# Shaping an antibody against a Bacillus replication termination protein

The surface this antibody covers spans helices, strands and loops of the replication termination protein from Bacillus vallismortis. It is a mixed patch, with glutamates, lysines and an arginine set among aromatic and aliphatic side chains. Every structure and effect described here is computed, and none comes from a measurement.

Target sequence: MKEEKRSSTGFLVKQRAFLKLYMITMTEQERLYGLKLLEVLRSEFKEIGFKPNHTEVYRSLHELLDDGILKQIKVKKEGAKLQEVVLYQFKDYEAAKLYKKQLKVELDRCKKLIEKALSDNF

Starting antibody variable domains: VH: EVQLVQSGAEVKKPGASVKVSCKASGYSVTVSKMHWVRQAPGQGLEWIGYIDANIDRTTYRRKFQGRVTMTADTSTSTVYMELSSLRSEDTAVYYCARRVYDDEGIPLSYWGQGTLVTVSS VL: DVQVTQSPSSLSASVGDRVTITCRSSQSLLKFASSNYLSWYLHKPGKAPQLLIYEASNRHSGVPDRFSGSGSGTDFTLTISSLQPEDFATYYCQQYLKLPLTFGQGTKVEIK

Predicted starting complex, target first:
Amino acid sequence: MKEEKRSSTGFLVKQRAFLKLYMITMTEQERLYGLKLLEVLRSEFKEIGFKPNHTEVYRSLHELLDDGILKQIKVKKEGAKLQEVVLYQFKDYEAAKLYKKQLKVELDRCKKLIEKALSDNF
Amino acid sequence: EVQLVQSGAEVKKPGASVKVSCKASGYSVTVSKMHWVRQAPGQGLEWIGYIDANIDRTTYRRKFQGRVTMTADTSTSTVYMELSSLRSEDTAVYYCARRVYDDEGIPLSYWGQGTLVTVSS
Amino acid sequence: DVQVTQSPSSLSASVGDRVTITCRSSQSLLKFASSNYLSWYLHKPGKAPQLLIYEASNRHSGVPDRFSGSGSGTDFTLTISSLQPEDFATYYCQQYLKLPLTFGQGTKVEIK
């Protein structure tokens, strides 16, 4: 399964791979909070008409957890009695970097494909 | 209670090094990055860099690259900032600071008390 | 690097005065979920900086109502509606959208 997922020149990047890229960056910025994740991502893409749905967002997050790239951390909310905040940190930062590096190659190819289609046909 | 307690004032000669400690209580140093900010006399606040103790990664402002080293000891919940090849313009109060996750996007809201480092010949 | 520039550098005011400080960023600080990544700090000699405002307009916990922030994109304002004796200090804006984190040069608010 692992050996074949990136062996071919795929046509376009899958939505979950694209969302995982943003989640890795948000983790680097200490902004990956489960409670507001959907709202943040929808706002990020609002002006270009991409509205990620709940299922795809949280599947992407769970895949990062299952793959051992991220881990879940619970911290006591400052000033709130008995409440905990769920946040996400890197479990394997080298794997996260590799994921971004590999995805960049695919994104650069997708960009060229889209630019060619627009140039040739419009 | 969330607190950042720094080591005491230091007097150094030009060319020496200084190592300032910042002990975190009430939370692990791996929960969020620890930033360092300084203020020279009569000057504004200047960001130096941060350490991410969870992944043992540092990021430094370009002007300090090569002279600053940040480390963490998770067993004592303490981070350190070492500044080498000291010059008189490095005379400043040095602060450690971190953000809190009680609301999204809150910047540096917890600060150590500051450590005065004086560099004089 | 993103530069933030404050105006004025200093001002003199009396207790009860309304004080306005501006901060201008060299790049838009509006990003992610329409958040403005600008904060305001109060700093007194011998004390740690105190966070007043984050995301341009949100008061940090425990900050008095007389402090307010406004603005978006590149232009931001801190307002103190009725200056109190404890408010004589130096004020800094700070952007936290991009590394390196950068502070304005400061605005010293002095007793007239």
């Amino acid at each position: 399964m692992k050996e074949e997922k990136r062996s071919s020149t795929g046509f376009l990047v899958k939505q979950r791979a694209f969302l995982k890229l943003y989640m890795i960056t948000m983790t680097e910025q200490e902004r990956l909070y489960g409670l507001k994740l959907l709202e943040v991502l929808r706002s990020e893409f609002k002006e270009i008409g991409f509205k990620p749905n709940h299922t795809e967002v949280y599947r992407s997050l769970h895949e990062l957890l299952d793959d051992g790239i991220l881990k879940q951390i619970k911290v006591k909310k400052e000033g709130a009695k008995l409440q905990e905040v769920v946040l996400y940190q890197f479990k394997d930062y080298e794997a996260a970097k590799l994921y971004k590096k590999q995805l960049k190659v695919e994104l650069d190819r997708c960009k060229k494909l889209i630019e060619k289609a627009l140039s040739d046909n419009f | 209670e969330v607190q950042l307690v720094q080591s005491g004032a230091e007097v150094k000669k030009p060319g020496a090094s200084v190592k300032v400690s910042c002990k975190a209580s009430g939370y692990s140093v791996t929960v969020s990055k620890m930033h360092w900010v300084r203020q020279a006399p009569g000057q504004g606040l200047e960001w130096i860099g941060y350490i991410d103790a969870n992944i043992d990664r540092t990021t430094y402002r370009r002007k300090f690259q090569g002279r600053v080293t940040m480390t963490a000891d998770t067993s004592t919940s303490t981070v350190y900032m070492e500044l080498s090849s000291l010059r008189s313009e490095d005379t400043a109060v040095y602060y450690c600071a971190r953000r809190v996750y009680d609301d999204e996007g809150i910047p540096l809201s917890y600060w150590g008390q500051g450590t005065l480092v004086t560099v004089s010949s | 690097d993103v530069q933030v520039t404050q105006s004025p550098s200093s001002l003199s005011a009396s207790v009860g005065d309304r004080v306005t400080i501006t901060c201008r960023s060299s790049q838009s600080l509006l990003k992610f979920a329409s958040s403005n990544y600008l904060s305001w700090y109060l700093h007194k000699p011998g004390k740690a900086p105190q966070l007043l405002i984050y995301e341009a307009s949100n008061r940090h916990s425990g900050v008095p109502d007389r402090f307010s922030g406004s603005g978006s994109g590149t232009d931001f304002t801190l307002t103190i509606s009725s200056l109190q004796p404890e408010d004589f200090a130096t004020y800094y804006c700070q952007q936290y959208l991009k590394l390196p984190l950068t502070f304005g040069q400061g605005t010293k608010v002095e007793i007239k």

The prefixes H: and L: mark the antibody's heavy and light chains, while target residues have no prefix. Numbering runs sequentially along each chain. Each variant is built on and compared with the parent, the best design so far, and its edits carry forward only if it becomes the new parent.

## 1. H:K33→E

H:K33, in the first heavy-chain binding loop (CDR-H1), hydrogen-bonds to the backbone of E28 and lies against E30. Glutamate here is predicted to weaken binding greatly. The antibody can no longer be placed reliably on the target, plausibly because the new negative charge repels these two glutamates.

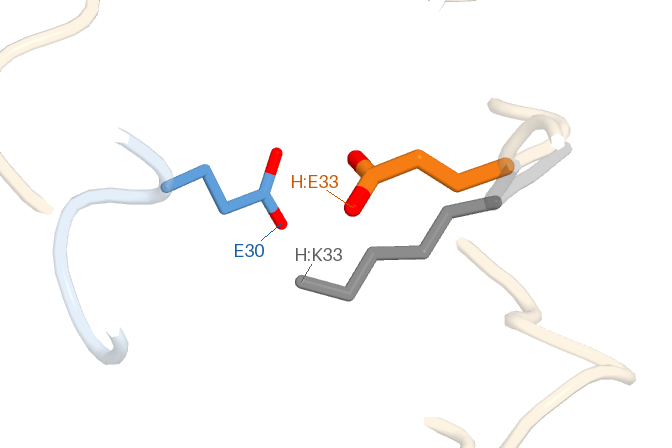
H:K33→E near E30, with the old binder overlaid on the new pose, the old side chain gray, the new one orange and target residues blue. Each close-up shows one of several predicted models, with close polar atoms joined by dashes; only those that persist from model to model count as bonds in the text.

## 2. H:N54→F

In CDR-H2, H:N54 hydrogen-bonds to K71 and the backbone of F90. The predicted effect is strongly negative. Phenylalanine rests against F90 but can form neither bond, and its packing seems a poor substitute.

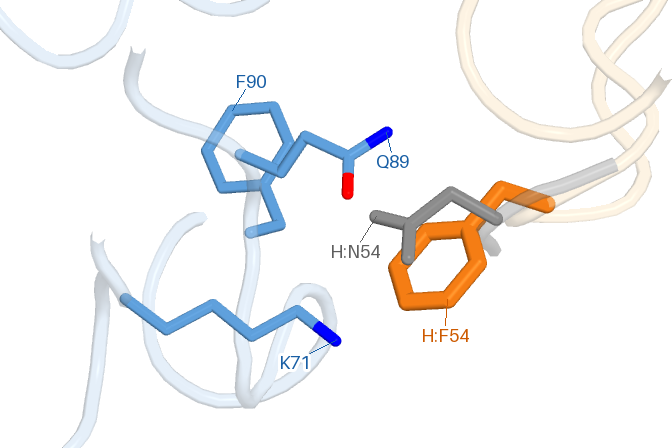
H:N54→F with K71, Q89 and F90.

## 3. H:I55→W

Next door, H:I55 nestles against F90 and Y93. Tryptophan is predicted to diminish binding sharply. No dependable binding arrangement emerges, which suggests that its double ring is too bulky for the spot.

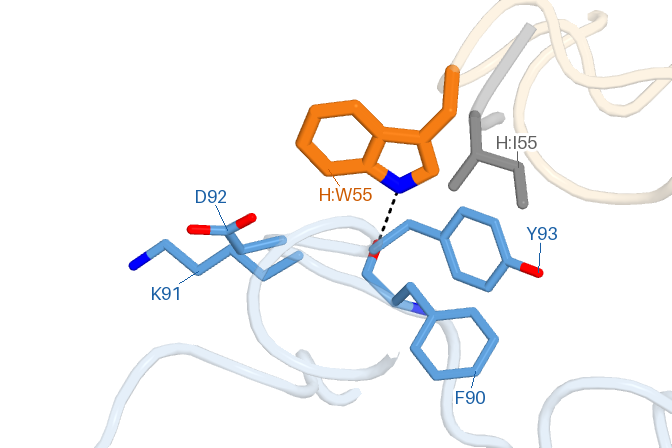
H:I55→W beside the stretch from F90 to Y93.

## 4. H:Y110→N

H:Y110, in CDR-H3, leans on E78 and hydrogen-bonds to it. This edit is predicted to weaken binding. Asparagine makes no lasting contact, probably for lack of reach, although H:S109 picks up a bond to E78.

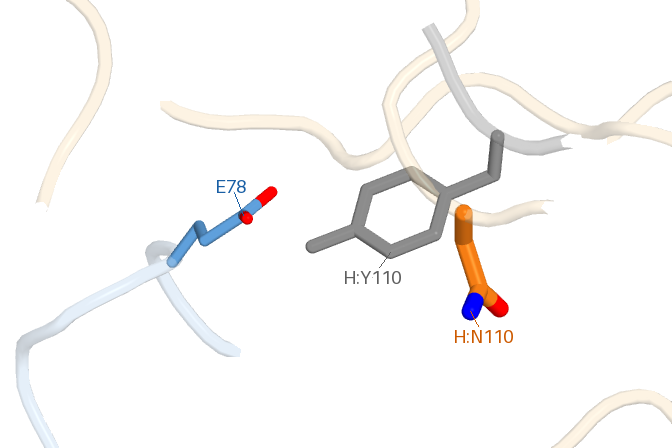
H:Y110→N with E78.

## 5. H:S32→H

H:S32 only grazes E30 and Q89. With histidine, predicted binding is essentially unchanged. The ring is just as loosely engaged, so this side chain appears to contribute little.

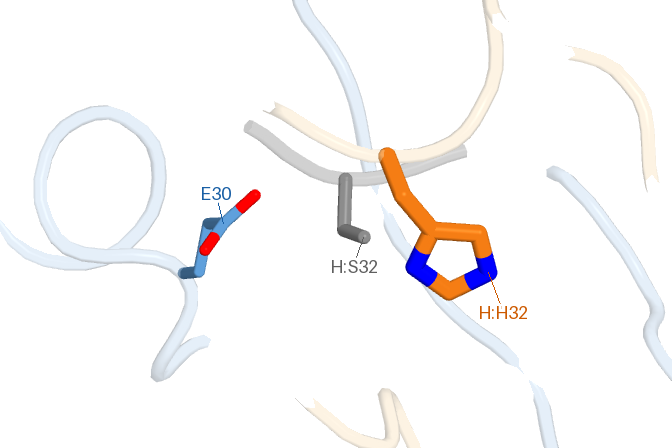
H:S32→H near E30.

## 6. L:Y37→W

In CDR-L1, L:Y37 lies against R31 and hydrogen-bonds to it. Tryptophan is predicted to strengthen binding, and this variant becomes the parent. The hydrogen bond goes but the packing stays, while L:F32 shifts from E44 to Q29. In the loop's present form, a broader aromatic face may suit arginine's flat, charged tip.

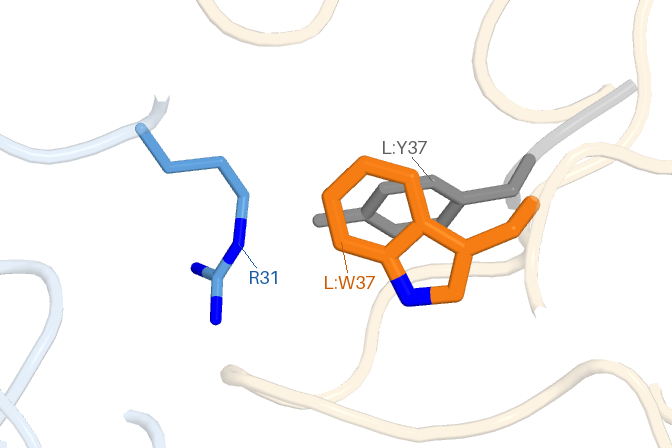
L:Y37→W with R31.

## 7. L:A33→D

L:A33 touches V40 and makes backbone hydrogen bonds with S43 and E44. The predicted effect of aspartate is negative. It ends up against E47, so one likely cost is adding an acid beside an already acidic stretch.

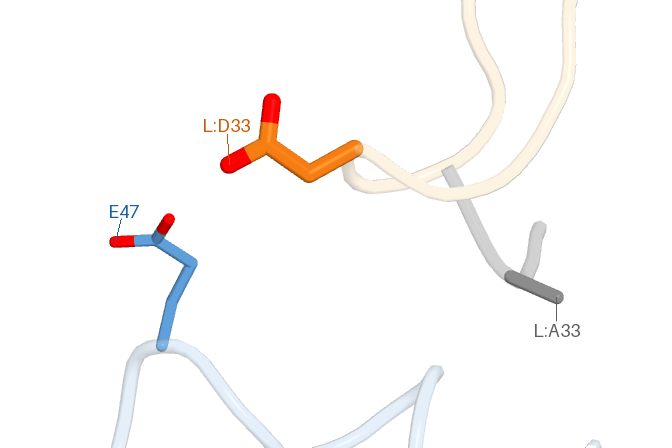
L:A33→D near E47, with the old binder overlaid on the new pose.

## 8. H:K33→R and H:D103→E

H:K33 engages E28 and E30, while H:D103 just brushes Y33. Together the edits leave predicted binding about level. Arginine repeats lysine's contacts, and the longer glutamate meets Y33 and forms a salt bridge with K77. An added salt bridge need not bring a net gain.

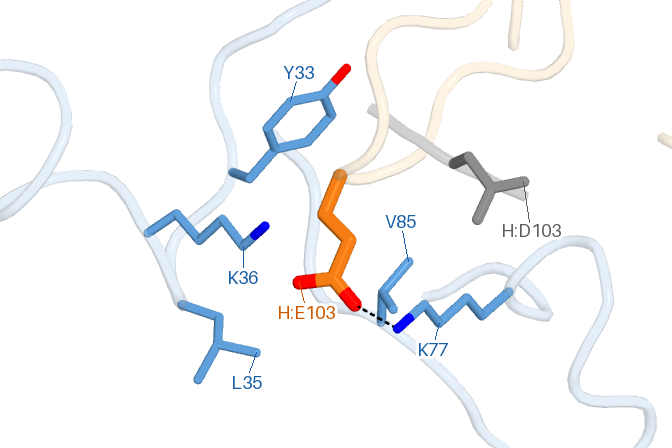
H:D103→E with Y33, K36 and K77, the old binder overlaid on the new pose.

## 9. L:W37→F

The parent's L:W37 rests on R31. Phenylalanine is predicted to diminish binding. It still meets R31, but offers neither tryptophan's breadth nor tyrosine's hydroxyl, which may explain the loss.

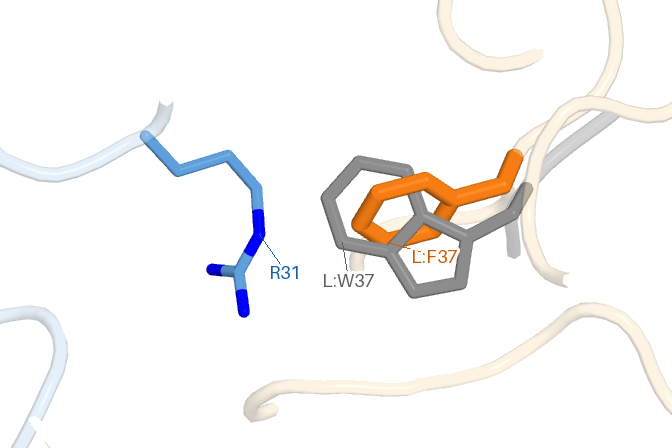
L:W37→F with R31.

## 10. H:K33→R and L:A33→P

H:K33 holds E28 and E30, and L:A33 contacts V40, S43 and E44. The pair is predicted to boost binding, and both edits pass into the new parent. Arginine adds a salt bridge with E30, proline settles on R31, and L:F32 gains contact with Y22 and M26. Proline restricts the backbone and may steer its aromatic neighbor into place, though this variant alone cannot divide the credit.

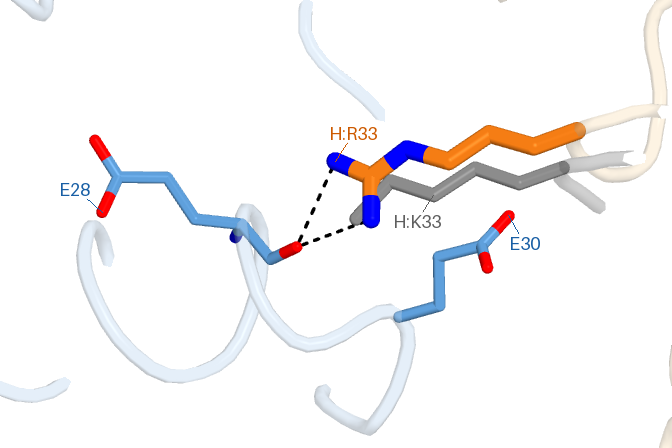
H:K33→R with E28 and E30.

## 11. H:R33→K

H:R33 bonds to the E28 backbone and pairs with the charge of E30. Restoring lysine makes little predicted difference, so the parent keeps arginine. Lysine makes the same contacts, salt bridge included. Either positive residue seems to serve, which points to L:P33 as the source of the previous gain.

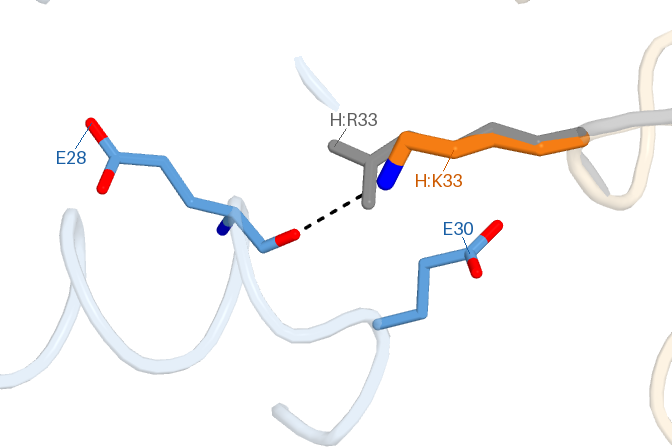
H:R33→K with E28 and E30.

## 12. L:F32→V and L:P33→N

L:F32 sits among Y22, T25, M26, V40 and E44, and L:P33 touches R31. Replacing both is predicted to weaken binding. Valine now meets E47, and asparagine lies along S43, K46 and E47. The lost aromatic packing, a looser loop or both could be responsible.

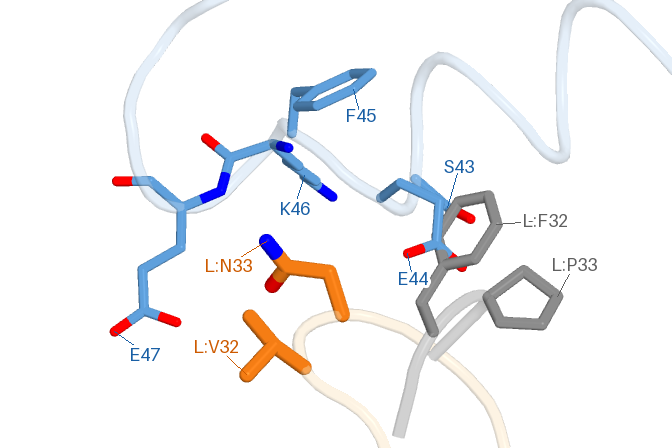
L:F32→V and L:P33→N beside S43 to E47, with the old binder overlaid on the new pose.

## 13. H:D103→E

In this parent, H:D103 contacts Y33 and K36, with a backbone hydrogen bond to Y33. The predicted effect is neutral. Glutamate keeps both neighbors without that bond, suggesting that the acid's length matters little.

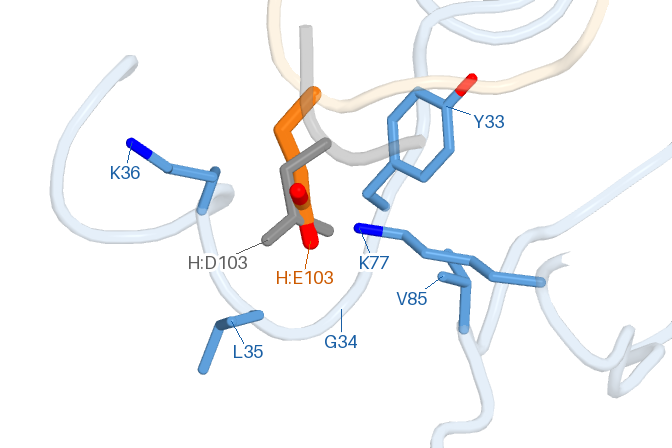
H:D103→E with Y33, K36, K77 and V85.

## 14. H:Y101→L and L:F32→Q

H:Y101 hydrogen-bonds to E30 and touches L87, while L:F32 covers the patch around Y22 and M26. This variant is predicted to diminish binding. Leucine contacts E30 and L87 without the hydrogen bond, and glutamine only skims E44 and E47. Neither edit is isolated, but as in variant 12, the drop accompanies removal of the L:F32 ring.

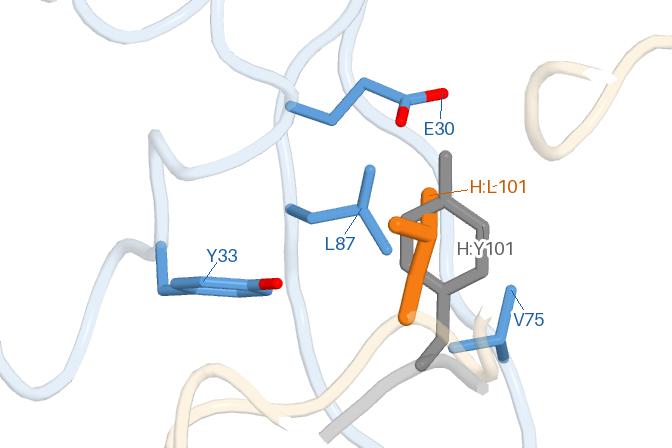
H:Y101→L with E30, Y33, V75 and L87.

## 15. L:W37→Y

L:W37 now lies against both Q29 and R31. Returning to tyrosine is predicted to strengthen binding slightly, making this the parent. Tyrosine hydrogen-bonds to both residues. The preference seen in variant 6 is reversed, perhaps because the proline-containing loop positions the hydroxyl better.

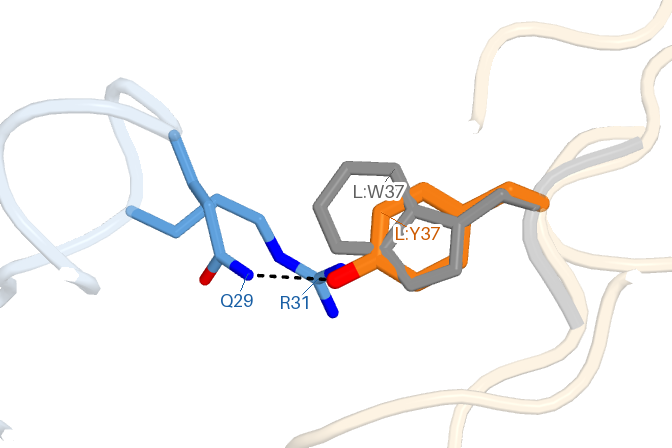
L:W37→Y with Q29 and R31.

## 16. H:S32→G

H:S32 still makes only glancing contact with E30 and Q89. Predicted binding holds steady with glycine. Nearby bonds rearrange, but the position stays marginal, consistent with its tolerance of histidine.

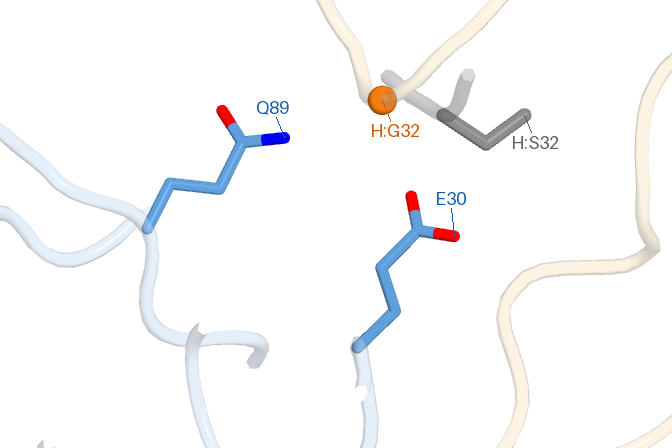
H:S32→G with E30 and Q89.

## 17. L:P33→D

L:P33 fits against R31, V40 and E44. Aspartate is predicted to weaken binding severely. It forms a salt bridge with R31, yet L:F32 loses Y22. Giving up proline's constraint and putting an acid near the target's glutamates probably outweigh the new pairing.

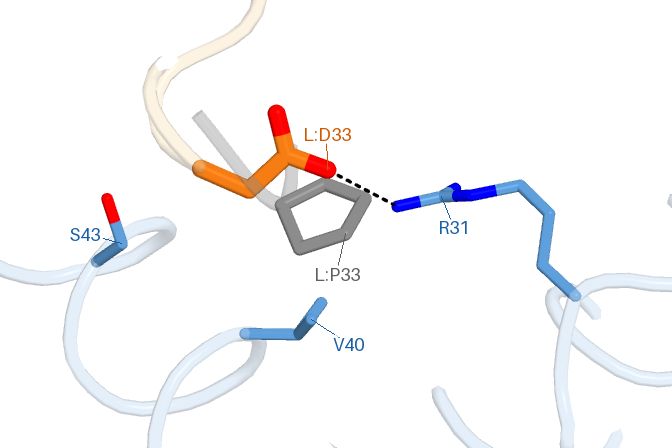
L:P33→D with R31, V40 and S43.

## 18. L:Y37→Q

L:Y37 hydrogen-bonds to Q29 and R31. For glutamine, the predicted effect is negative. Although capable of hydrogen bonding, it hardly reaches R31, so the rigid ring seems useful for holding a polar group in position.

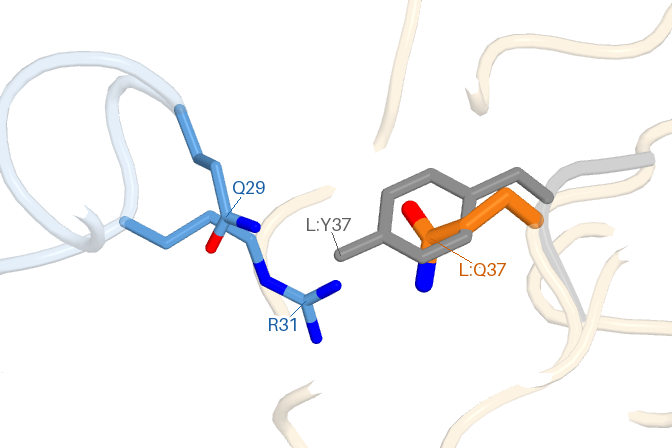
L:Y37→Q with Q29 and R31.

## The best design

Variant 15 is the best overall, and is predicted to bind far more strongly than the start. It carries H:K33→R and L:A33→P, with L:Y37 back as it began.

Final sequences: VH: EVQLVQSGAEVKKPGASVKVSCKASGYSVTVSRMHWVRQAPGQGLEWIGYIDANIDRTTYRRKFQGRVTMTADTSTSTVYMELSSLRSEDTAVYYCARRVYDDEGIPLSYWGQGTLVTVSS VL: DVQVTQSPSSLSASVGDRVTITCRSSQSLLKFPSSNYLSWYLHKPGKAPQLLIYEASNRHSGVPDRFSGSGSGTDFTLTISSLQPEDFATYYCQQYLKLPLTFGQGTKVEIK

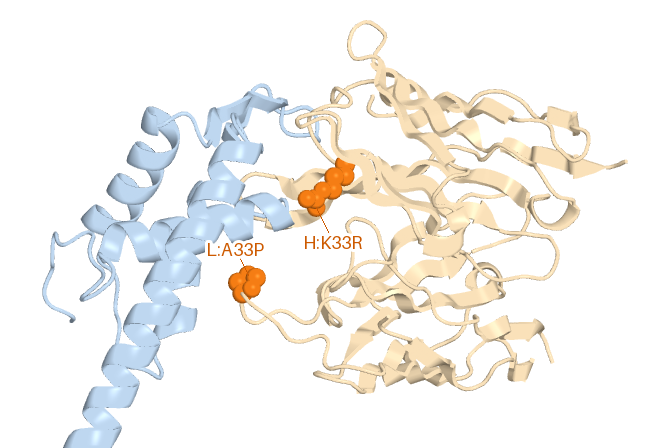
The final complex, with the target pale blue, the binder pale orange and the side chains that differ from the start as orange spheres.

## What this target wants from a binder

On the heavy chain, the predictions favor lysine or arginine at H:33, facing E28 and E30. They also favor asparagine at H:54 to bond with K71 and the F90 backbone, a moderately sized hydrophobic residue such as isoleucine at H:55 against Y93, and tyrosine at H:110 to reach E78. H:32 accepts serine, histidine or glycine, and H:103 takes either acid.

On the light chain, they favor proline at L:33, against R31, V40 and E44. Phenylalanine at L:32 appears to suit Y22, T25 and M26, although that evidence comes from paired edits. At L:37, the preference is for an aromatic residue beside R31: tryptophan in the starting loop, and narrowly tyrosine once proline is present.

The predictions argue against acids at H:33 or L:33, bulky rings at H:54 or H:55, and small amides in place of the tyrosines at H:110 and L:37.